# An antibody Fv against a bacterial helix-turn-helix domain

A tyrosine on a loop near the N-terminus marks this site on a bacterial helix-turn-helix domain protein, beside strands bearing hydrophobic and basic side chains. All structures and binding effects here are computed, not measured.

Target: MAENWENRKTSPYMRPAEAAEYVRLSVSTLAQMRVEQRGPKYFKAGGRVLYRLSDLEEWVESRIYVGTGSSLPKGASN

Starting Fv: VH: QVQLKESGPGLVAPSQSLSITCTVSGLSMDEYLFNWVRQPPGKGLEWLGMILTDGHIDYNSTLKSRLSISKDNSKSQIFLKMNSLQTIDDARYYCVRYDIDGSPFDYWGQGTLVTVSA VL: QAVVTQESALTTSPGETVTLTCRSSTGAVTTGHYPNWVQEKPDHLFTGLIGATSNRVPGVPARFSGSLIGDKAALTITGAQTEDEAIYFCALWYYRDVVFGGGTKLTVL

In silico complex, binder last:
């Protein structure tokens, strides 16, 4: 199931499908994160959503090291 | 017809700042990324940085403290500012288009010559 | 910082096949370095040839091809022409930095 992403890249900028595969999320989950202004940094070129590989790596690392402390704040309910 | 045209001061005194403008025509500023590259006289190329469509910049890590890249989409212009110039900064400075589909140096302007002289 | 190394000069003849190479100080060149090739002709005329290892820029003659050969990126000119006399630069991507090689002066005699 693990894929060698380096053998599949032709650009340092990933489209949502490639980015989702890299971070092991669905394309729809990444799209929801963009709507909610969370998740990996992204940018647009000609209407296309793109992710830099380095930004995906930074986001994955922050998720791994953050642990359970990243839950929603209790006082911010609703 | 795509055109990239650099405009700069020509001559800059030592320790002063350089400002160069790249004026872009024949393409949409939100579709492409842009680079600055320089070539000292008789020498090779040095990449200075790249600006993304949203204004984020990747700088040459060895020069980052002296560089500022920006753009104004409404004017179709990309800007380079470099501080604390010395004679080692003598070069022809180029604005270069980046095609996201893997051709980051496909179209070059004519470049503008900058000489640092007392 | 990484150093990108190219032959300083190569000589070929019209109709011959010539290969220019691009080596990285950090190890083998891979597709993850996104090797690019750029041509410089007199009066500072720069033209992109190849991106992402092997992707020919539209309008570039088919005699130009890019590849990885051993541990290096390579630009091959199959059937060199006299107008191919130029300086050729490769560029490699390292994280968010781009590093150009020193350039290869190709002479076609």
């Amino acid at each position: 199931m693990a894929e060698n992403w380096e053998n599949r890249k032709t650009s340092p900028y990933m489209r949502p499908a490639e980015a989702a595969e890299y971070v092991r999320l669905s394309v729809s989950t990444l799209a929801q994160m963009r709507v909610e202004q969370r998740g990996p940094k992204y940018f647009k070129a000609g209407g296309r959503v793109l992710y830099r590989l380095s930004d995906l790596e930074e986001w994955v690392e922050s998720r791994i090291y953050v642990g359970t402390g990243s839950s929603l704040p209790k006082g911010a309910s609703n | 017809q795509v055109q990239l045209k650099e405009s700069g001061p020509g001559l800059v005194a030592p320790s002063q700042s350089l400002s160069i403008t790249c004026t872009v025509s024949g393409l949409s500023m939100d579709e492409y990324l842009f680079n600055w590259v320089r070539q000292p006289p008789g020498k090779g190329l040095e990449w200075l940085g790249m600006i993304l469509t949203d204004g984020h910049i990747d700088y040459n890590s060895t020069l980052k403290s002296r560089l500022s890249i920006s753009k104004d989409n409404s004017k179709s212009q990309i800007f380079l500012k470099m501080n604390s110039l010395q004679t080692i900064d003598d070069a022809r400075y180029y604005c270069v288009r980046y095609d996201i589909d893997g051709s980051p140096f496909d179209y070059w302007g004519q470049g503008t010559l900058v000489t640092v002289s007392a | 910082q990484a150093v990108v190394t190219q032959e300083s000069a190569l000589t070929t003849s019209p109709g011959e096949t010539v290969t220019l190479t691009c080596r990285s100080s950090t190890g083998a060149v891979t597709t993850g370095h996104y090797p690019n090739w750029v041509q410089e002709k007199p009066d500072h005329l720069f033209t992109g040839l190849i991106g992402a290892t092997s992707n020919r820029v539209p309008g570039v003659p088919a005699r130009f091809s890019g590849s990885l050969i051993g541990d290096k990126a390579a630009l091959t000119i199959t059937g060199a022409q006299t107008e191919d006399e130029a300086i050729y630069f490769c560029a490699l991507w390292y994280y968010r930095d781009v590093v150009f090689g020193g350039g290869t002066k190709l002479t076609v005699l």

Numbering is sequential along each chain. Binder residues are marked VH or VL, and all others are the target's. Each trial is compared with the baseline, the best design so far.

## The heavy-chain loops

In the first trial, the VH Ile100→Val substitution in CDR-H3 enhances predicted affinity and becomes the baseline. Valine keeps the hydrophobic contact with Leu50 and adds a backbone hydrogen bond to Thr10. Being one carbon smaller probably lets the loop sit more comfortably.

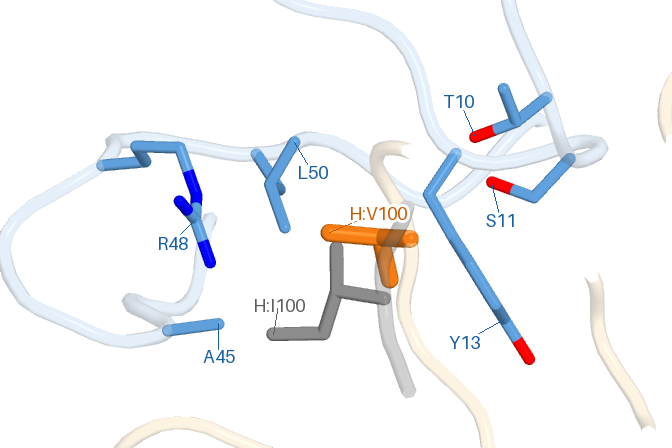
VH Ile100→Val near Thr10, Tyr13 and Leu50, with the old side chain gray, the new one orange and target residues blue. Only one of the repeated predictions is pictured each time, with dashes for its possible hydrogen bonds; the text follows the consensus of the predictions, so the two can differ.

When you put VH Leu52→Ile/Asp101→Ser into the binder, predicted affinity falls, so the baseline stays. In CDR-H2, VH Leu52 lies against Tyr13, Phe43 and Arg52, whereas isoleucine retains only Phe43. Serine gives up the salt bridges from VH Asp101 to Arg15 and Arg48. Either loss could be responsible.

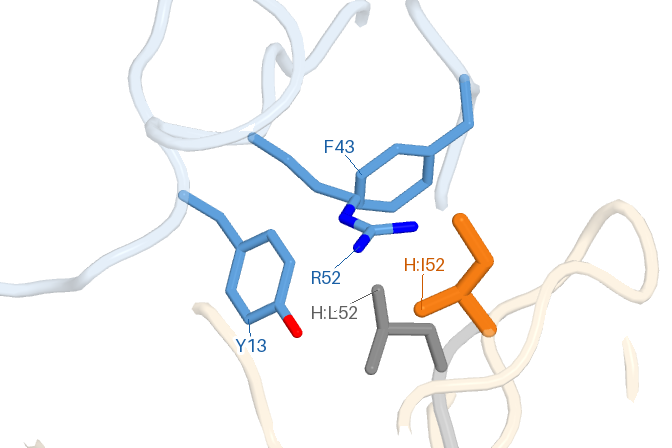
VH Leu52→Ile with Tyr13, Phe43 and Arg52.

After VH His56→Tyr/Tyr98→Lys, predicted affinity is far lower, and the pair is dropped. VH His56 rests on Arg52, while VH Tyr98 contacts Tyr13 and hydrogen-bonds to Ser11. The mutant cannot be placed reliably, so we cannot tell which contact fails.

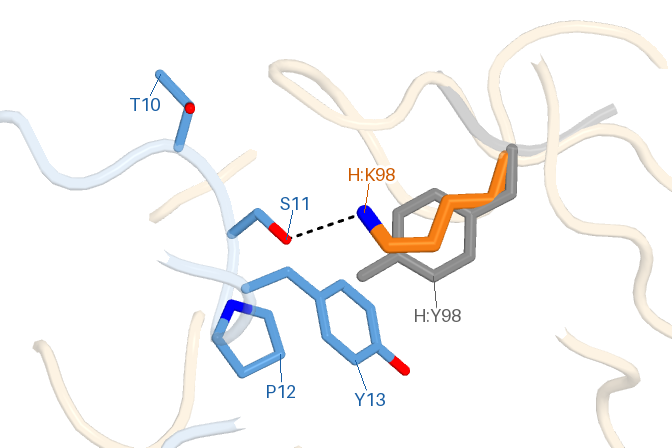
VH Tyr98→Lys beside Ser11, Pro12 and Tyr13.

It would seem that VH Gly102→Tyr leaves predicted affinity about where it was, and glycine stays. Glycine only grazes Thr10, and the added ring finds no lasting partner.

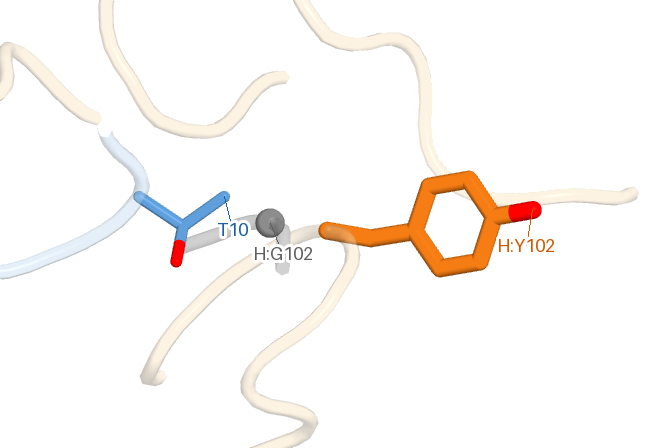
VH Gly102→Tyr near Thr10.

## The light chain and the N-terminal loop

The VL Tyr34→Trp/Tyr95→Asn double substitution enhances predicted affinity and is carried forward. In CDR-L1, tryptophan loses the tyrosine's hydrogen bonds to Lys9 and the Ser11 backbone but covers the whole stretch from Lys9 to Pro12. In CDR-L3, asparagine gives up a contact with Ser54. The broader ring may suit this loop, though neither mutation is tested alone.

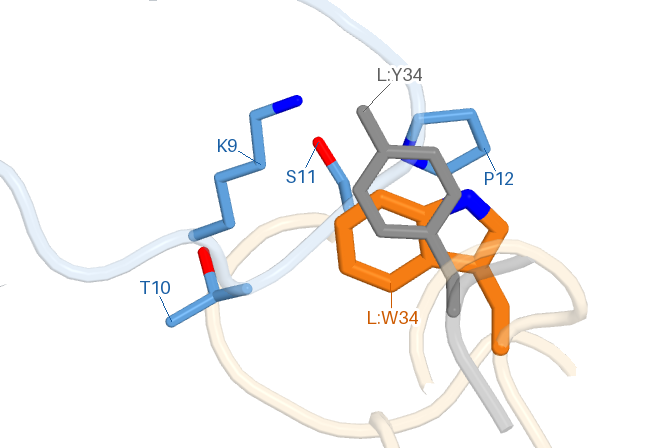
VL Tyr34→Trp with Lys9, Thr10, Ser11 and Pro12.

## The hydrophobic patch and its arginines

When you put VH Asp101→Tyr into the binder, predicted affinity falls sharply, and aspartate stays. The ring still touches Arg15 and Arg48 but cannot form salt bridges, and the VH Val100 hydrogen bond to Thr10 also goes. Contact seems a poor substitute for charge here.

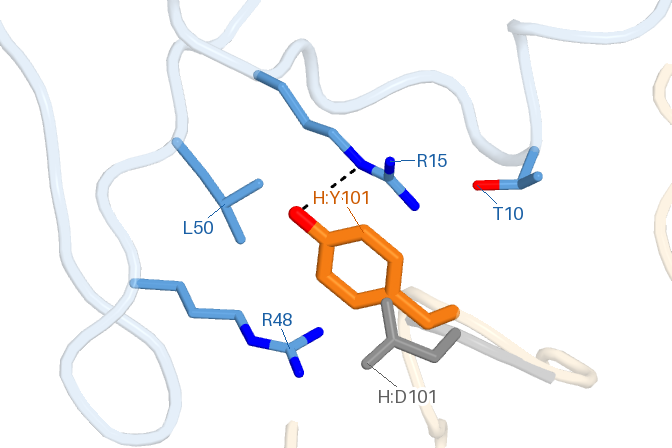
VH Asp101→Tyr with Arg15 and Arg48.

After VH Leu52→Ile alone, predicted affinity is far lower, so leucine remains. No dependable complex emerges. Isoleucine branches closer to the backbone and, judging from the earlier double mutant, probably cannot span Tyr13, Phe43 and Arg52 as leucine does.

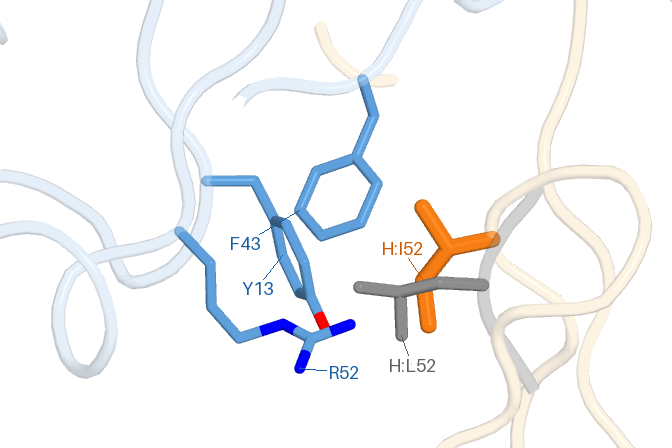
VH Leu52→Ile alongside Tyr13, Phe43 and Arg52.

It would seem that the reversion VH Val100→Ile leaves predicted affinity far lower, and it is discarded. Valine touches Leu50 and bonds to Thr10 through the backbone, while the mutant's placement is uncertain. The result agrees with the first trial and suggests limited room.

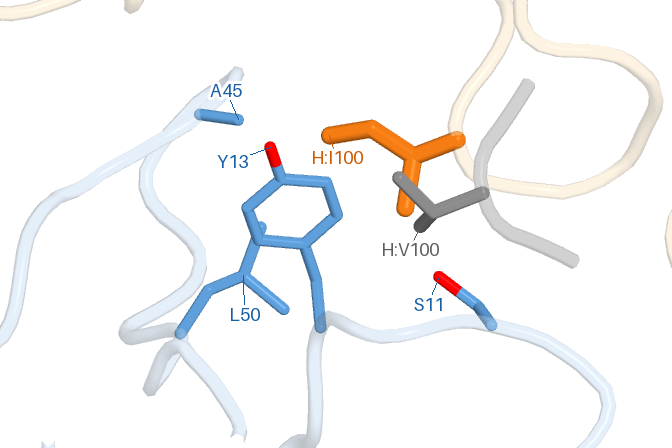
VH Val100→Ile near Tyr13, Ala45 and Leu50.

The VH Asp101→Ser substitution on its own greatly reduces predicted affinity and is not kept. There is no trustworthy model to inspect, but small serine fares badly just as large tyrosine does. That points to the lost charge opposite Arg15 and Arg48.

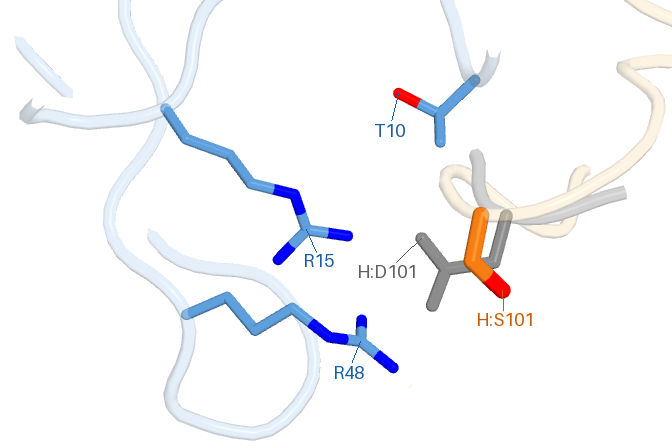
VH Asp101→Ser near Arg15 and Arg48.

When you put VH Val100→His/Asp101→Asn into the binder, predicted affinity falls steeply, and the baseline stands. The binding mode is unresolved. A larger, polar ring replaces the valine against Leu50, and a neutral amide replaces the arginines' acidic partner. Either could be costly.

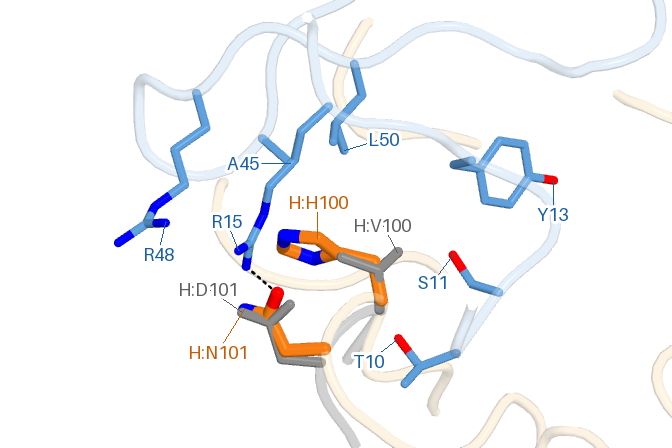
VH Val100→His/Asp101→Asn with Arg15, Arg48 and Leu50.

## Around Tyr13 and the strand edge

After VH Leu52→Phe/Tyr98→His, predicted affinity is higher, and the pair joins the baseline. Phenylalanine keeps leucine's partners, Tyr13, Phe43 and Arg52, offering a flat face suited to rings and guanidinium groups. Histidine preserves the Tyr13 contact and adds a hydrogen bond to it. Elsewhere, VL Thr31 and VL Trp34 gain bonds to the loop's backbone, while VH Val100 loses its bond to Thr10. The credit cannot be divided between the mutations.

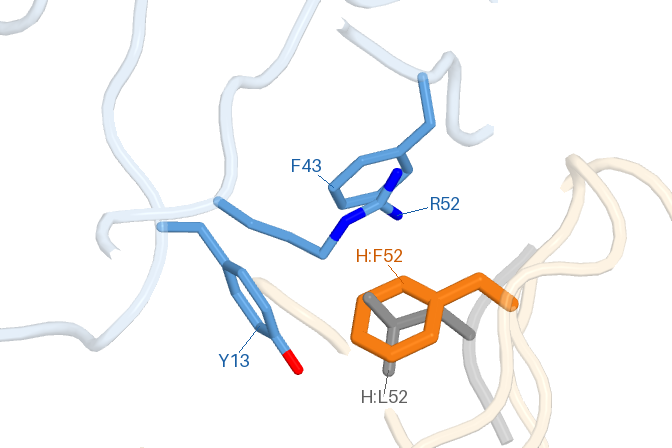
VH Leu52→Phe with Tyr13, Phe43 and Arg52.

It would seem that VH Thr53→His leaves predicted affinity much lower, so threonine stays. Threonine hydrogen-bonds to the Lys44 backbone, whereas histidine leans on Phe43 instead. The Fv shifts, and the main-chain bond between VH Asp30 and Gly46 breaks. A short hydroxyl side chain appears to suit this strand edge.

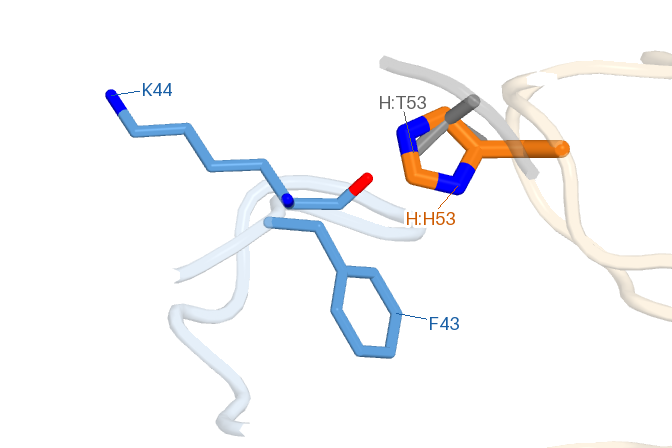
VH Thr53→His beside Phe43 and Lys44.

## The rim and the adjoining loops

The VL Trp93→Ile/Arg96→Tyr double substitution is roughly neutral for predicted affinity and is not adopted. Isoleucine only brushes Pro12, where tryptophan lies firmly. Tyrosine trades arginine's hydrogen bond to Ser54 for one to Glu57 and rests against Leu53 and Ser54. The Fv shifts, and gains and losses may cancel.

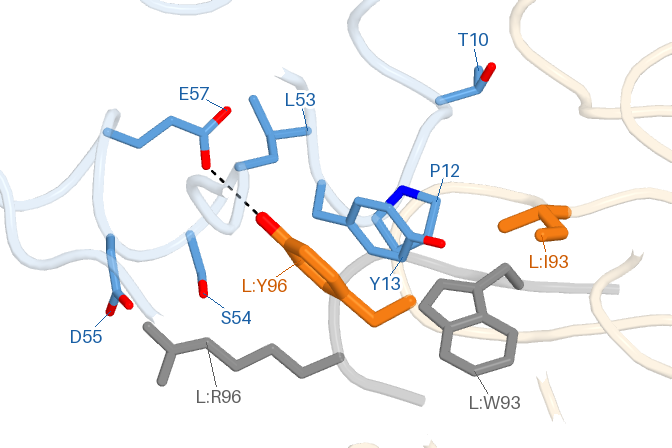
VL Trp93→Ile/Arg96→Tyr with Pro12, Leu53, Ser54 and Glu57.

When you put VH Thr53→Trp into the binder, predicted affinity falls sharply, and it is set aside. The indole reaches Ala45, Arg48, Val49 and Leu50 as the Fv moves. However, the Lys44 and Gly46 hydrogen bonds disappear, along with the salt bridge from VH Asp54 to Arg52. As with histidine, bulk seems to disrupt the fit along the strand.

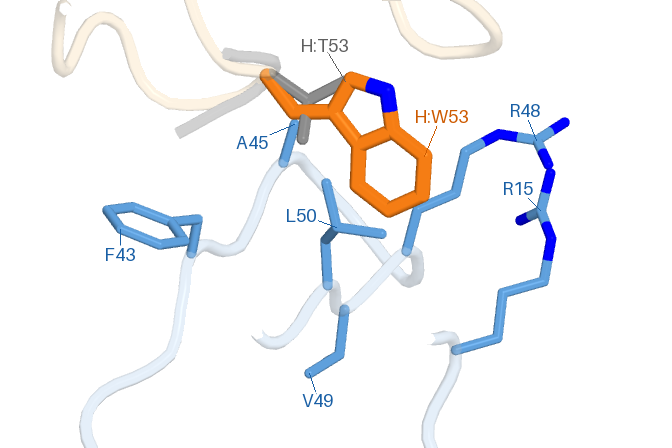
VH Thr53→Trp near Ala45, Arg48, Val49 and Leu50, with the old binder laid onto the new pose.

After VL Thr31→Asp, predicted affinity is higher, making this the baseline. Threonine touches Thr10 and bonds to the Lys9 backbone, yet aspartate makes no persistent contact, so its own interactions do not explain the gain. The effect may be indirect: the Fv shifts, bringing VH Thr53 against Lys44 and Ala45, and VL Thr30 against Asn7.

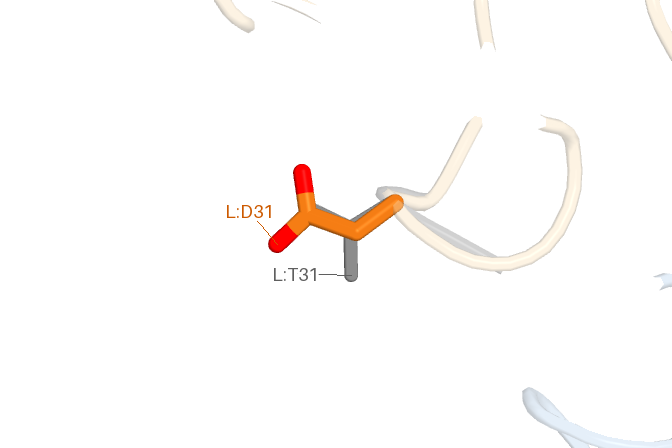
VL Thr31→Asp, with the old binder laid onto the new pose and no target residue close enough to be drawn.

It would seem that VH His56→Glu/Val100→Ile leaves predicted affinity far lower, and neither is kept. Glutamate abandons histidine's contact with Arg52 and only skims Lys41. Isoleucine keeps Tyr13 and Leu50 but exchanges Ala45 for Phe43, and the shifted Fv loses contacts along the strand. This fits the earlier preference for valine, though glutamate may contribute.

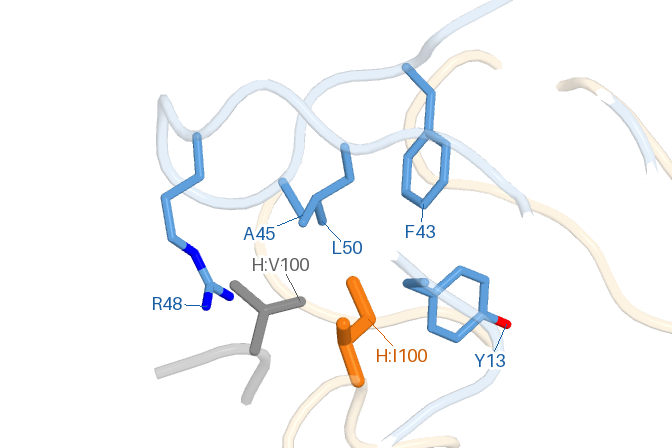
VH Val100→Ile with Tyr13, Phe43, Ala45 and Leu50.

## The whole interface

The best design carries VH Leu52→Phe/Tyr98→His/Ile100→Val and VL Thr31→Asp/Tyr34→Trp/Tyr95→Asn. Its interface is modelled with confidence, and its predicted binding is far better than the starting Fv's.

Final Fv: VH: QVQLKESGPGLVAPSQSLSITCTVSGLSMDEYLFNWVRQPPGKGLEWLGMIFTDGHIDYNSTLKSRLSISKDNSKSQIFLKMNSLQTIDDARYYCVRHDVDGSPFDYWGQGTLVTVSA VL: QAVVTQESALTTSPGETVTLTCRSSTGAVTDGHWPNWVQEKPDHLFTGLIGATSNRVPGVPARFSGSLIGDKAALTITGAQTEDEAIYFCALWYNRDVVFGGGTKLTVL

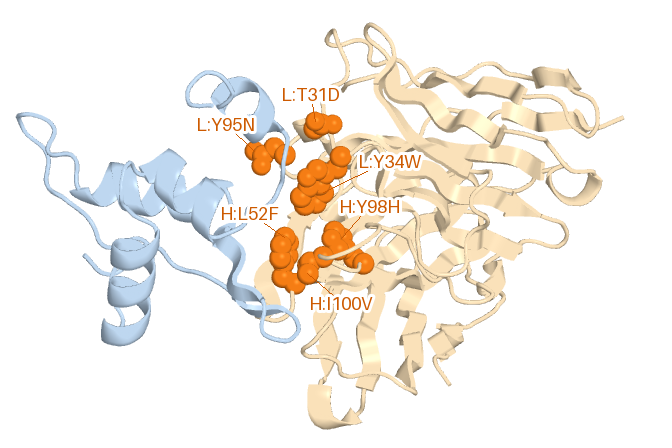
The final complex, with the target pale blue, the binder pale orange and the side chains that differ from the start as orange spheres.

The predictions favor a compact hydrophobe, VH Val100, against Tyr13, Ala45 and Leu50, with an acid, VH Asp101, bridging Arg15 and Arg48. Along the strand, they favor small, hydrogen-bonding VH Thr53 at the Lys44 backbone, in an arrangement that keeps VH Asp30 bonded to Gly46 and VH Asp54 paired with Arg52.

Around Tyr13, the favored combination is aromatic VH Phe52 with hydrogen-bonding VH His98. The N-terminal loop takes the broad ring of VL Trp34, introduced with VL Asn95, and backbone hydrogen bonds at Thr10 and Ser11. VL Asp31 is favored too, apparently indirectly.

The predictions argue against isoleucine at VH 52 or VH 100, bulky rings at VH 53, and loss of the negative charge at VH 101.